Scientist: The target is cytochrome c from a Gemmatimonadales bacterium: MRWAVFPCLLALAAAPMQRAAAQAGGAAPKVTEQEYEGWRQYSVHCARCHGQDVLGNPVAANLLESVAPGGPAAEKEVFLKVVQQGRPPRGMPAFAGTMTPAQMEATYAYVRGRAEKRVPAGRPQRPGA

The starting minibinder is: GPSEEEIKKYLAAIKEMIEIYDKLYAEASKKAKENGEDFEEQIEKANKKHNKAVKKLAKKYGL

This is the structural model for those sequences.
């Protein structure tokens, strides 16, 4: 069923998620272990330029747009390559000497989860906490 | 493409944004170590402060 694998348009109808994330009464949603580690790695290494919770800012690329279908990092392999090598002429450093491959994979999982609306904004709840 | 002056402005904004973050991250890391506070909580607070600072910085650079 190929039509069932195009979730990108359904993400625009996620208005309740904004309201629920902000006003849901305190419990952060649970994510996978990899997504939680991704949030940690993103917060330490990526948020400094790309904005808290992958929300973007006026200065650096909006990663939700970058990983969206048709975006310049829509494919996982492209995303990981950009994180490994950076884009130094554009002000993005290489992370190959700073992050392990597993940490880069976790970061991708978090950013993808944010883009697919599986992981709402805010600090996620650690699984098993 | 963007002019040389626009590129310089953009790179200067990125540099200042990183400098602000590095100070906030150092403070968050110190609080977590010295006070026994949750590191994830302290980095989340640092990121919120940084986001506000970046909005002001963007206005400063006309971004």
């Amino acid at each position: 069923m190929r039509w069932a694998v195009f979730p990108c348009l359904l993400a625009l109808a996620a208005a309740p998620m904004q309201r629920a994330a902000a006003q849901a009464g305190g419990a952060a949603p649970k994510v996978t272990e990899q997504e939680y580690e991704g949030w940690r790695q993103y917060s330490v290494h990526c948020a400094r330029c790309h904005g808290q919770d992958v929300l973007g800012n006026p200065v650096a690329a909006n990663l939700l747009e970058s990983v969206a279908p048709g975006g310049p990092a829509a494919e996982k392999e492209v995303f990981l390559k950009v994180v490994q090598q950076g884009r130094p002429p554009r002000g993005m450093p290489a992370f190959a000497g700073t992050m392990t491959p597993a940490q880069m994979e976790a970061t991708y999982a978090y950013v993808r989860g944010r883009a697919e609306k599986r992981v709402p904004a805010g600090r996620p709840q650690r699984p098993g906490a | 493409g963007p002019s040389e002056e626009e590129i310089k402005k953009y790179l200067a904004a990125i540099k200042e944004m990183i400098e602000i973050y590095d100070k906030l991250y150092a403070e968050a890391s110190k609080k977590a170590k010295e006070n026994g506070e949750d590191f994830e909580e302290q980095i989340e607070k640092a990121n919120k402060k940084h986001n506000k600072a970046v909005k002001k910085l963007a206005k400063k650079y006309g971004l």

Colleague: All structures and binding effects here are computed predictions, not measurements.

Scientist: What does Y21W/K55L do?

Colleague: It gives a better predicted binder and becomes the baseline. The starting design has no reliable docked arrangement. Now Trp21, on the binder's first helix, rests against the target's Arg48, while Leu55, on the second, grazes the target's Pro58. A broad ring suits arginine's flat end, but neither swap can be credited alone.

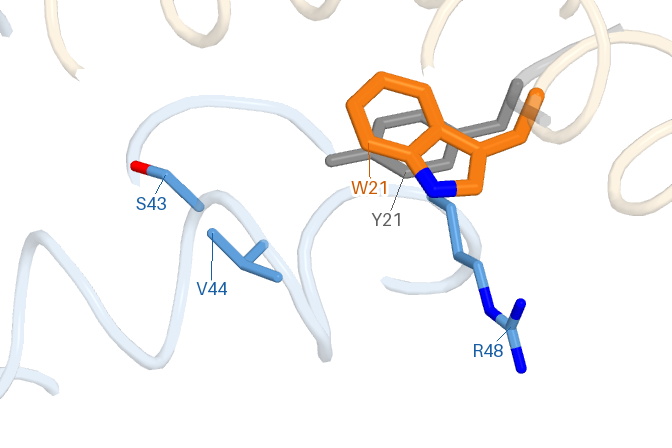
Y21W beside the target's Ser43, Val44 and Arg48, with the old side chain gray, the new one orange and target residues blue. The close-ups each come from a single predicted structure, whose polar contacts are dashed; the text goes by what most predictions agree on, which may be fewer bonds.

Scientist: And E41H/V54L, on the second helix?

Colleague: That pair is expected to hurt. Previously Glu41 brushes the target's Arg123 and Val54 sits against its Asn57. The mutant cannot be placed with confidence, so the contacts don't reveal which swap is responsible.

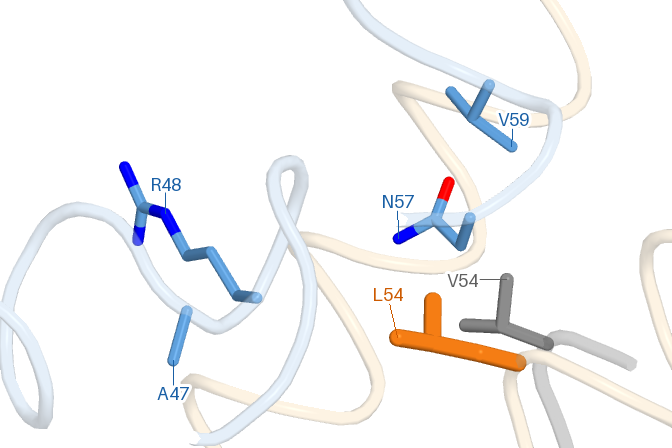
V54L with the target's Ala47, Arg48, Asn57 and Val59.

Scientist: How does Y10Q fare?

Colleague: It is a far better predicted binder, and the new baseline. On the first helix, Tyr10 lies against the target's Val59, whereas Gln10 hydrogen-bonds to its Arg90. The binder's Ile14 now reaches Val59, though its Glu40 loses contact with the target's Tyr36 and Arg123. The slimmer amide probably supplies a polar partner while letting the helix settle differently.

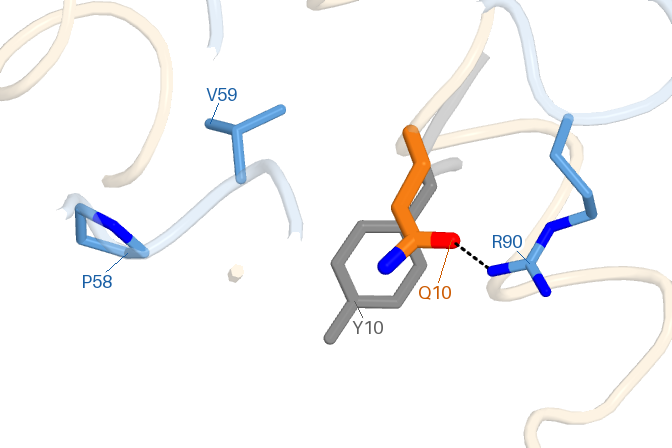
Y10Q with the target's Pro58, Val59 and Arg90.

Scientist: What about I14S, a turn along?

Colleague: Expect it to hurt badly. Ile14 packs against the target's Val59, which the small, polar serine hardly reaches. The binder's Leu63 also leaves Val59, and Gln10 loses its bond to Arg90. Nonpolar bulk here seems to support the neighboring contacts.

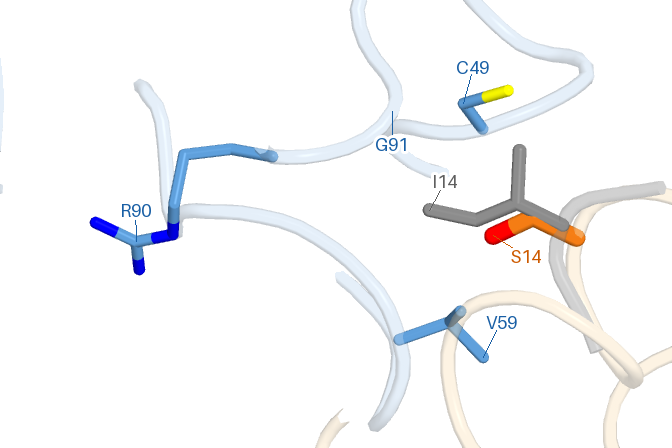
I14S with the target's Cys49, Val59, Arg90 and Gly91.

Scientist: What happens with F39Q?

Colleague: The mutant is a much poorer predicted binder. Phe39, on the second helix, covers the target's Val44, and with glutamine no dependable binding arrangement emerges. An amide is presumably a poor replacement for a ring on that greasy surface.

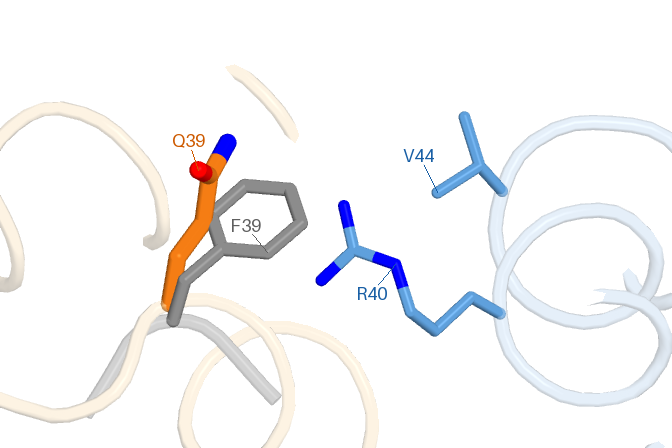
F39Q laid onto the earlier design's pose, with the target's Arg40 and Val44.

Scientist: And L11Q, on the first helix?

Colleague: That is expected to hurt considerably. Leu11 leans on the target's Arg90, while glutamine instead hydrogen-bonds to the backbone of the target's Pro89. Arginine has a long hydrocarbon stem, and packing against it may be worth more than the new bond.

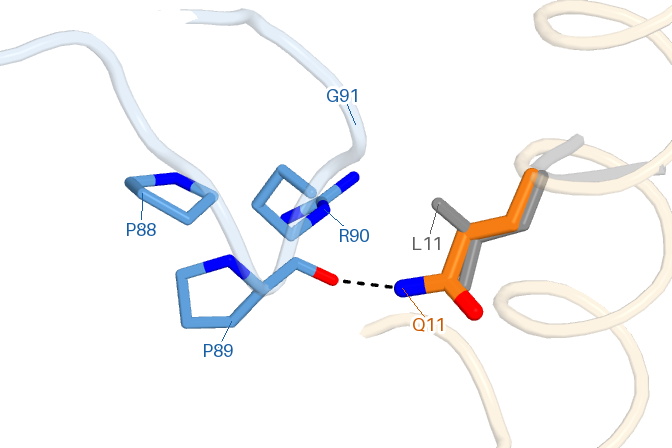
L11Q with the target's Pro88, Pro89, Arg90 and Gly91.

Scientist: Where does N51D leave things?

Colleague: With a better predicted binder, which takes over as the baseline. Asn51, on the second helix, has no lasting contact with the target. Aspartate nestles against the target's Gln52 and hydrogen-bonds to its backbone. A carboxylate readily accepts a bond from a backbone NH, which may help secure this loop.

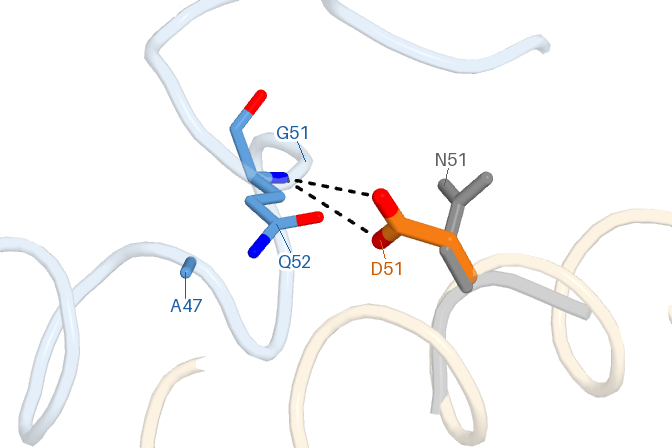
N51D with the target's Ala47, Gly51 and Gln52.

Scientist: What does L55E do?

Colleague: It is expected to hurt severely. Glutamate still touches the target's Pro58, as leucine does, but a charge probably suits that nonpolar ring poorly. Elsewhere, the binder's Ile7, Glu40 and Glu44 lose contacts with the target's Arg90, Arg123 and Gln52, respectively.

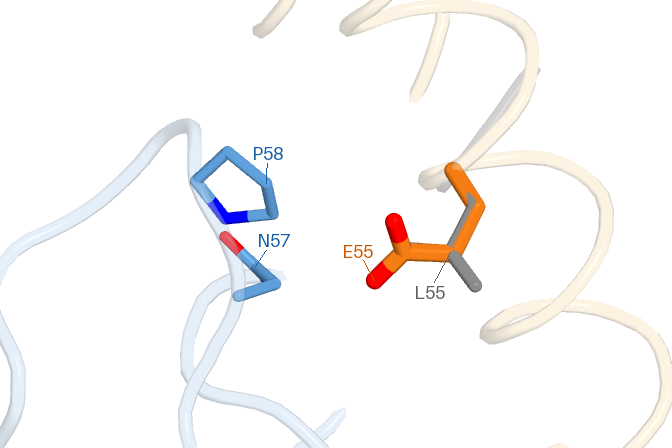
L55E with the target's Asn57 and Pro58.

Scientist: And E44M, on the same helix?

Colleague: A far poorer predicted binder results. Glu44 hydrogen-bonds through its backbone to the target's Gln52. Methionine packs against the target's Trp39 and Arg123 instead, and the binder's Ile7 loses Arg90. Since methionine has the same backbone, the lost bond suggests a shift in how the binder sits.

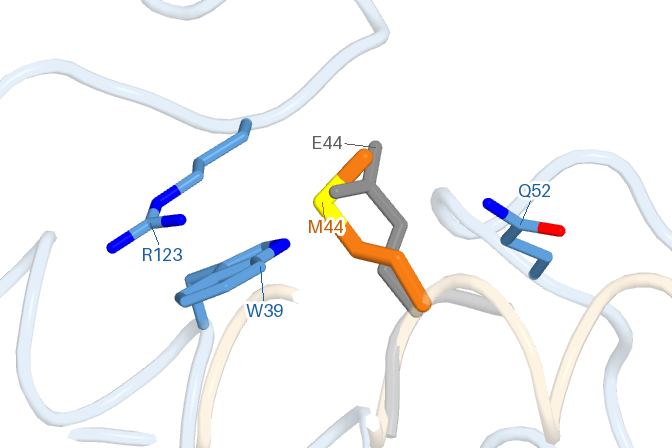
E44M with the target's Trp39, Gln52 and Arg123.

Scientist: What comes of A58G?

Colleague: It is expected to hurt a great deal. The binder's Ala58 fits against the target's Pro58, which glycine only skims. The binder's Met17 gains contact with the target's Arg48, but its Ile7, Ile14 and Glu40 lose packing. Removing the methyl may both leave a gap and loosen the second helix, since glycine favors flexibility.

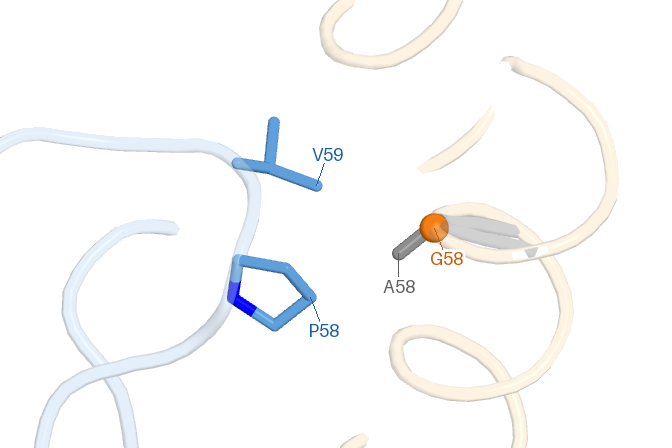
A58G with the target's Pro58 and Val59.

Scientist: How about M17F/I18L, on the first helix?

Colleague: Together they make a much poorer predicted binder. Met17 spans the target's Cys49 and Val59, while phenylalanine keeps only Val59. Leu18 meets the target's Arg48 more fully than Ile18, and the binder's His50 gains a bond to that arginine's backbone, but its Ala13 and Leu63 lose Val59. A rigid ring may fit less well than flexible methionine, though either swap could be responsible.

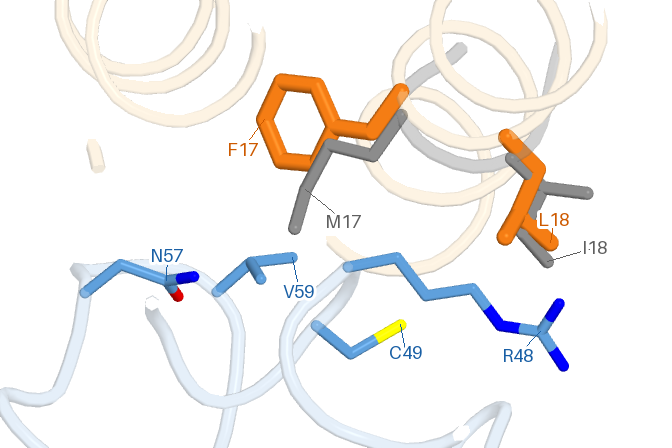
M17F/I18L with the target's Arg48, Cys49, Asn57 and Val59.

Scientist: What is the prediction for I43F?

Colleague: It should hurt substantially. Ile43, on the second helix, touches the target's Ser43 and Val44, but phenylalanine retains only Ser43. The binder's Ile14 and Tyr25 lose their valine partners, and its Asp38 loses a salt bridge to the target's Arg123. New salt bridges from the binder's Asp22 and Glu40 apparently cannot compensate for a ring that disturbs the fit.

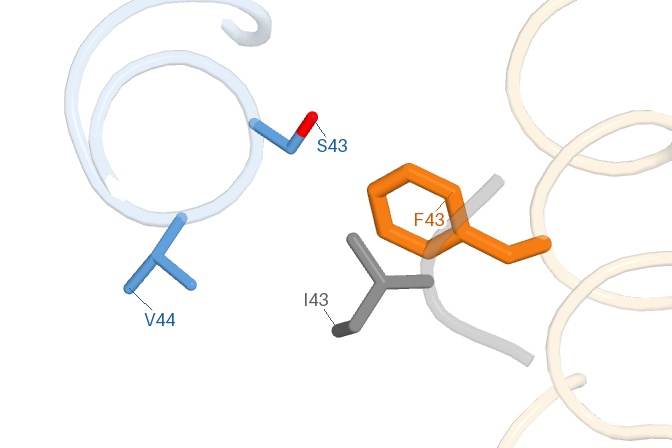
I43F with the target's Ser43 and Val44.

Scientist: And H50Q?

Colleague: This swap is expected to help, and it joins the baseline. His50, on the second helix, rests against the target's Arg48. Glutamine keeps that contact and adds a hydrogen bond to the arginine's backbone, perhaps because its flexible amide reaches more easily. The binder's Glu44 also gains packing against the target's Trp39 and Arg123.

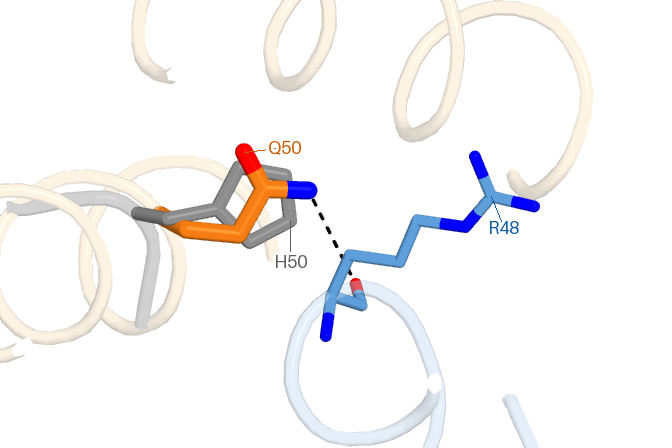
H50Q with the target's Arg48.

Scientist: What if the charge next door is reversed, with D51K?

Colleague: Predicted binding is about the same, so Asp51 stays. Lysine gives up aspartate's hold on the target's Gln52, and the binder's Glu44 loses its bond there too. However, the binder's Asn47 gains a hydrogen bond to Gln52 and its Ile18 packs against Arg48, possibly offsetting the losses. A negative charge here appears dispensable.

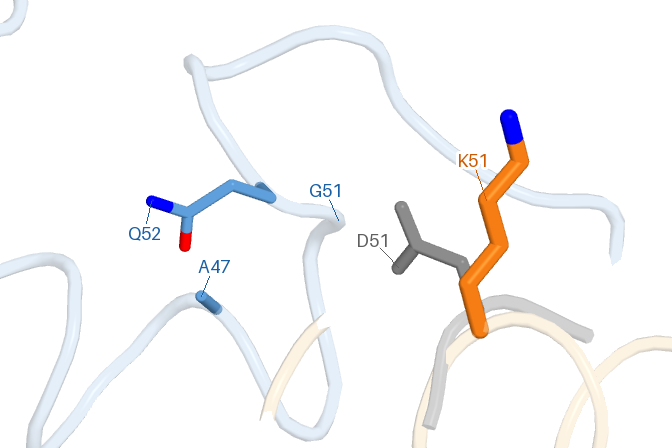
D51K with the target's Ala47, Gly51 and Gln52.

Scientist: What does Y25F change?

Colleague: Little in predicted binding, and the baseline keeps tyrosine. Either ring on the first helix lies against the target's Val44, although the binder's Ile43 loses that contact in the mutant. The hydroxyl seems to contribute little.

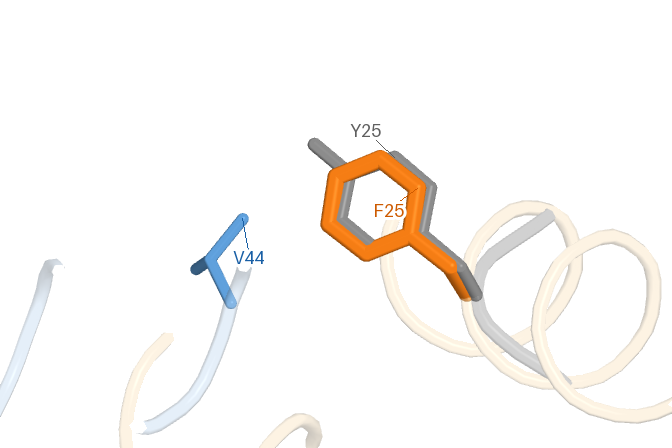
Y25F with the target's Val44.

Scientist: And L63I, in the binder's tail?

Colleague: It is expected neither to help nor to hurt, so leucine remains. Leu63 contacts the target's Val59, and isoleucine adds its Pro58, while the binder's Ala13 loses Val59. The two similarly sized side chains seem interchangeable here.

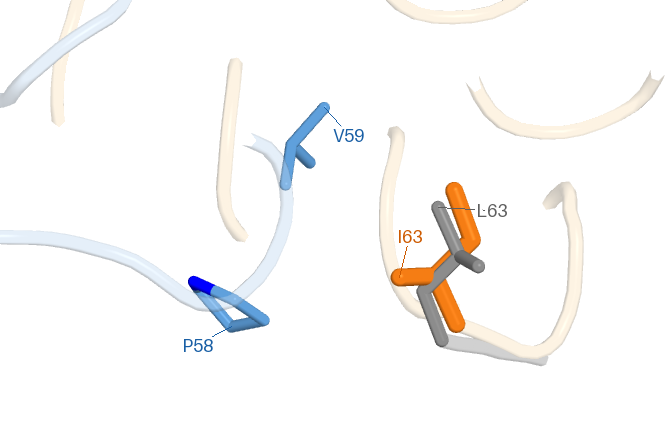
L63I with the target's Pro58 and Val59.

Scientist: Which design comes out best overall?

Colleague: The one carrying Y10Q/Y21W/H50Q/N51D/K55L, a far better predicted binder than the start, with a confidently modeled interface: GPSEEEIKKQLAAIKEMIEIWDKLYAEASKKAKENGEDFEEQIEKANKKQDKAVLKLAKKYGL

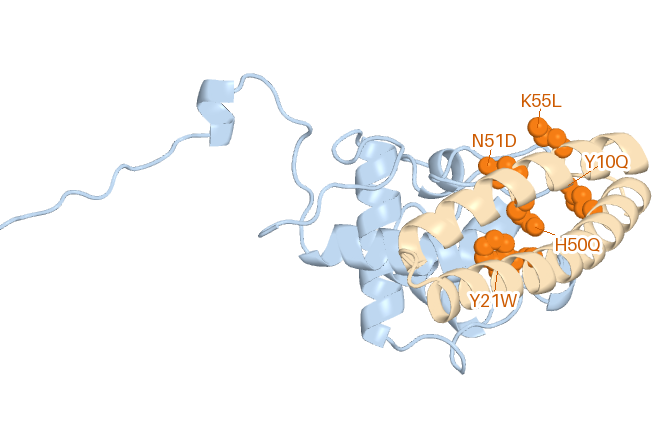
The whole final complex, with the target pale blue, the binder pale orange and side chains that differ from the start as orange spheres.

Scientist: So what does this target want from a binder?

Colleague: The predictions favor nonpolar cover for two patches. At the target's Pro58 and Val59, that means the binder's Ile14, Met17, Val54, Leu55 and Ala58, with leucine or isoleucine at 63. At the target's Val44, it means Trp21, Phe39, Ile43 and an aromatic ring at 25. Leu11 supplies similar packing against the target's Arg90.

Around these, they favor well-placed polar groups. The binder's Gln10 bonds to the target's Arg90 and Val59 backbone, and Gln50 to its Arg48 backbone. Glu44 and Asp51 engage the target's Gln52, though position 51 tolerates lysine. The binder's Asp38 and Glu40 form salt bridges with the target's Arg123 and Arg40, respectively.

The predictions argue against polar replacements at binder positions 11, 14, 39 and 55, glycine at 58, phenylalanine at 43 and methionine at 44. The pairs E41H/V54L and M17F/I18L are also disfavored. A new contact seems worth having only when the surrounding fit survives.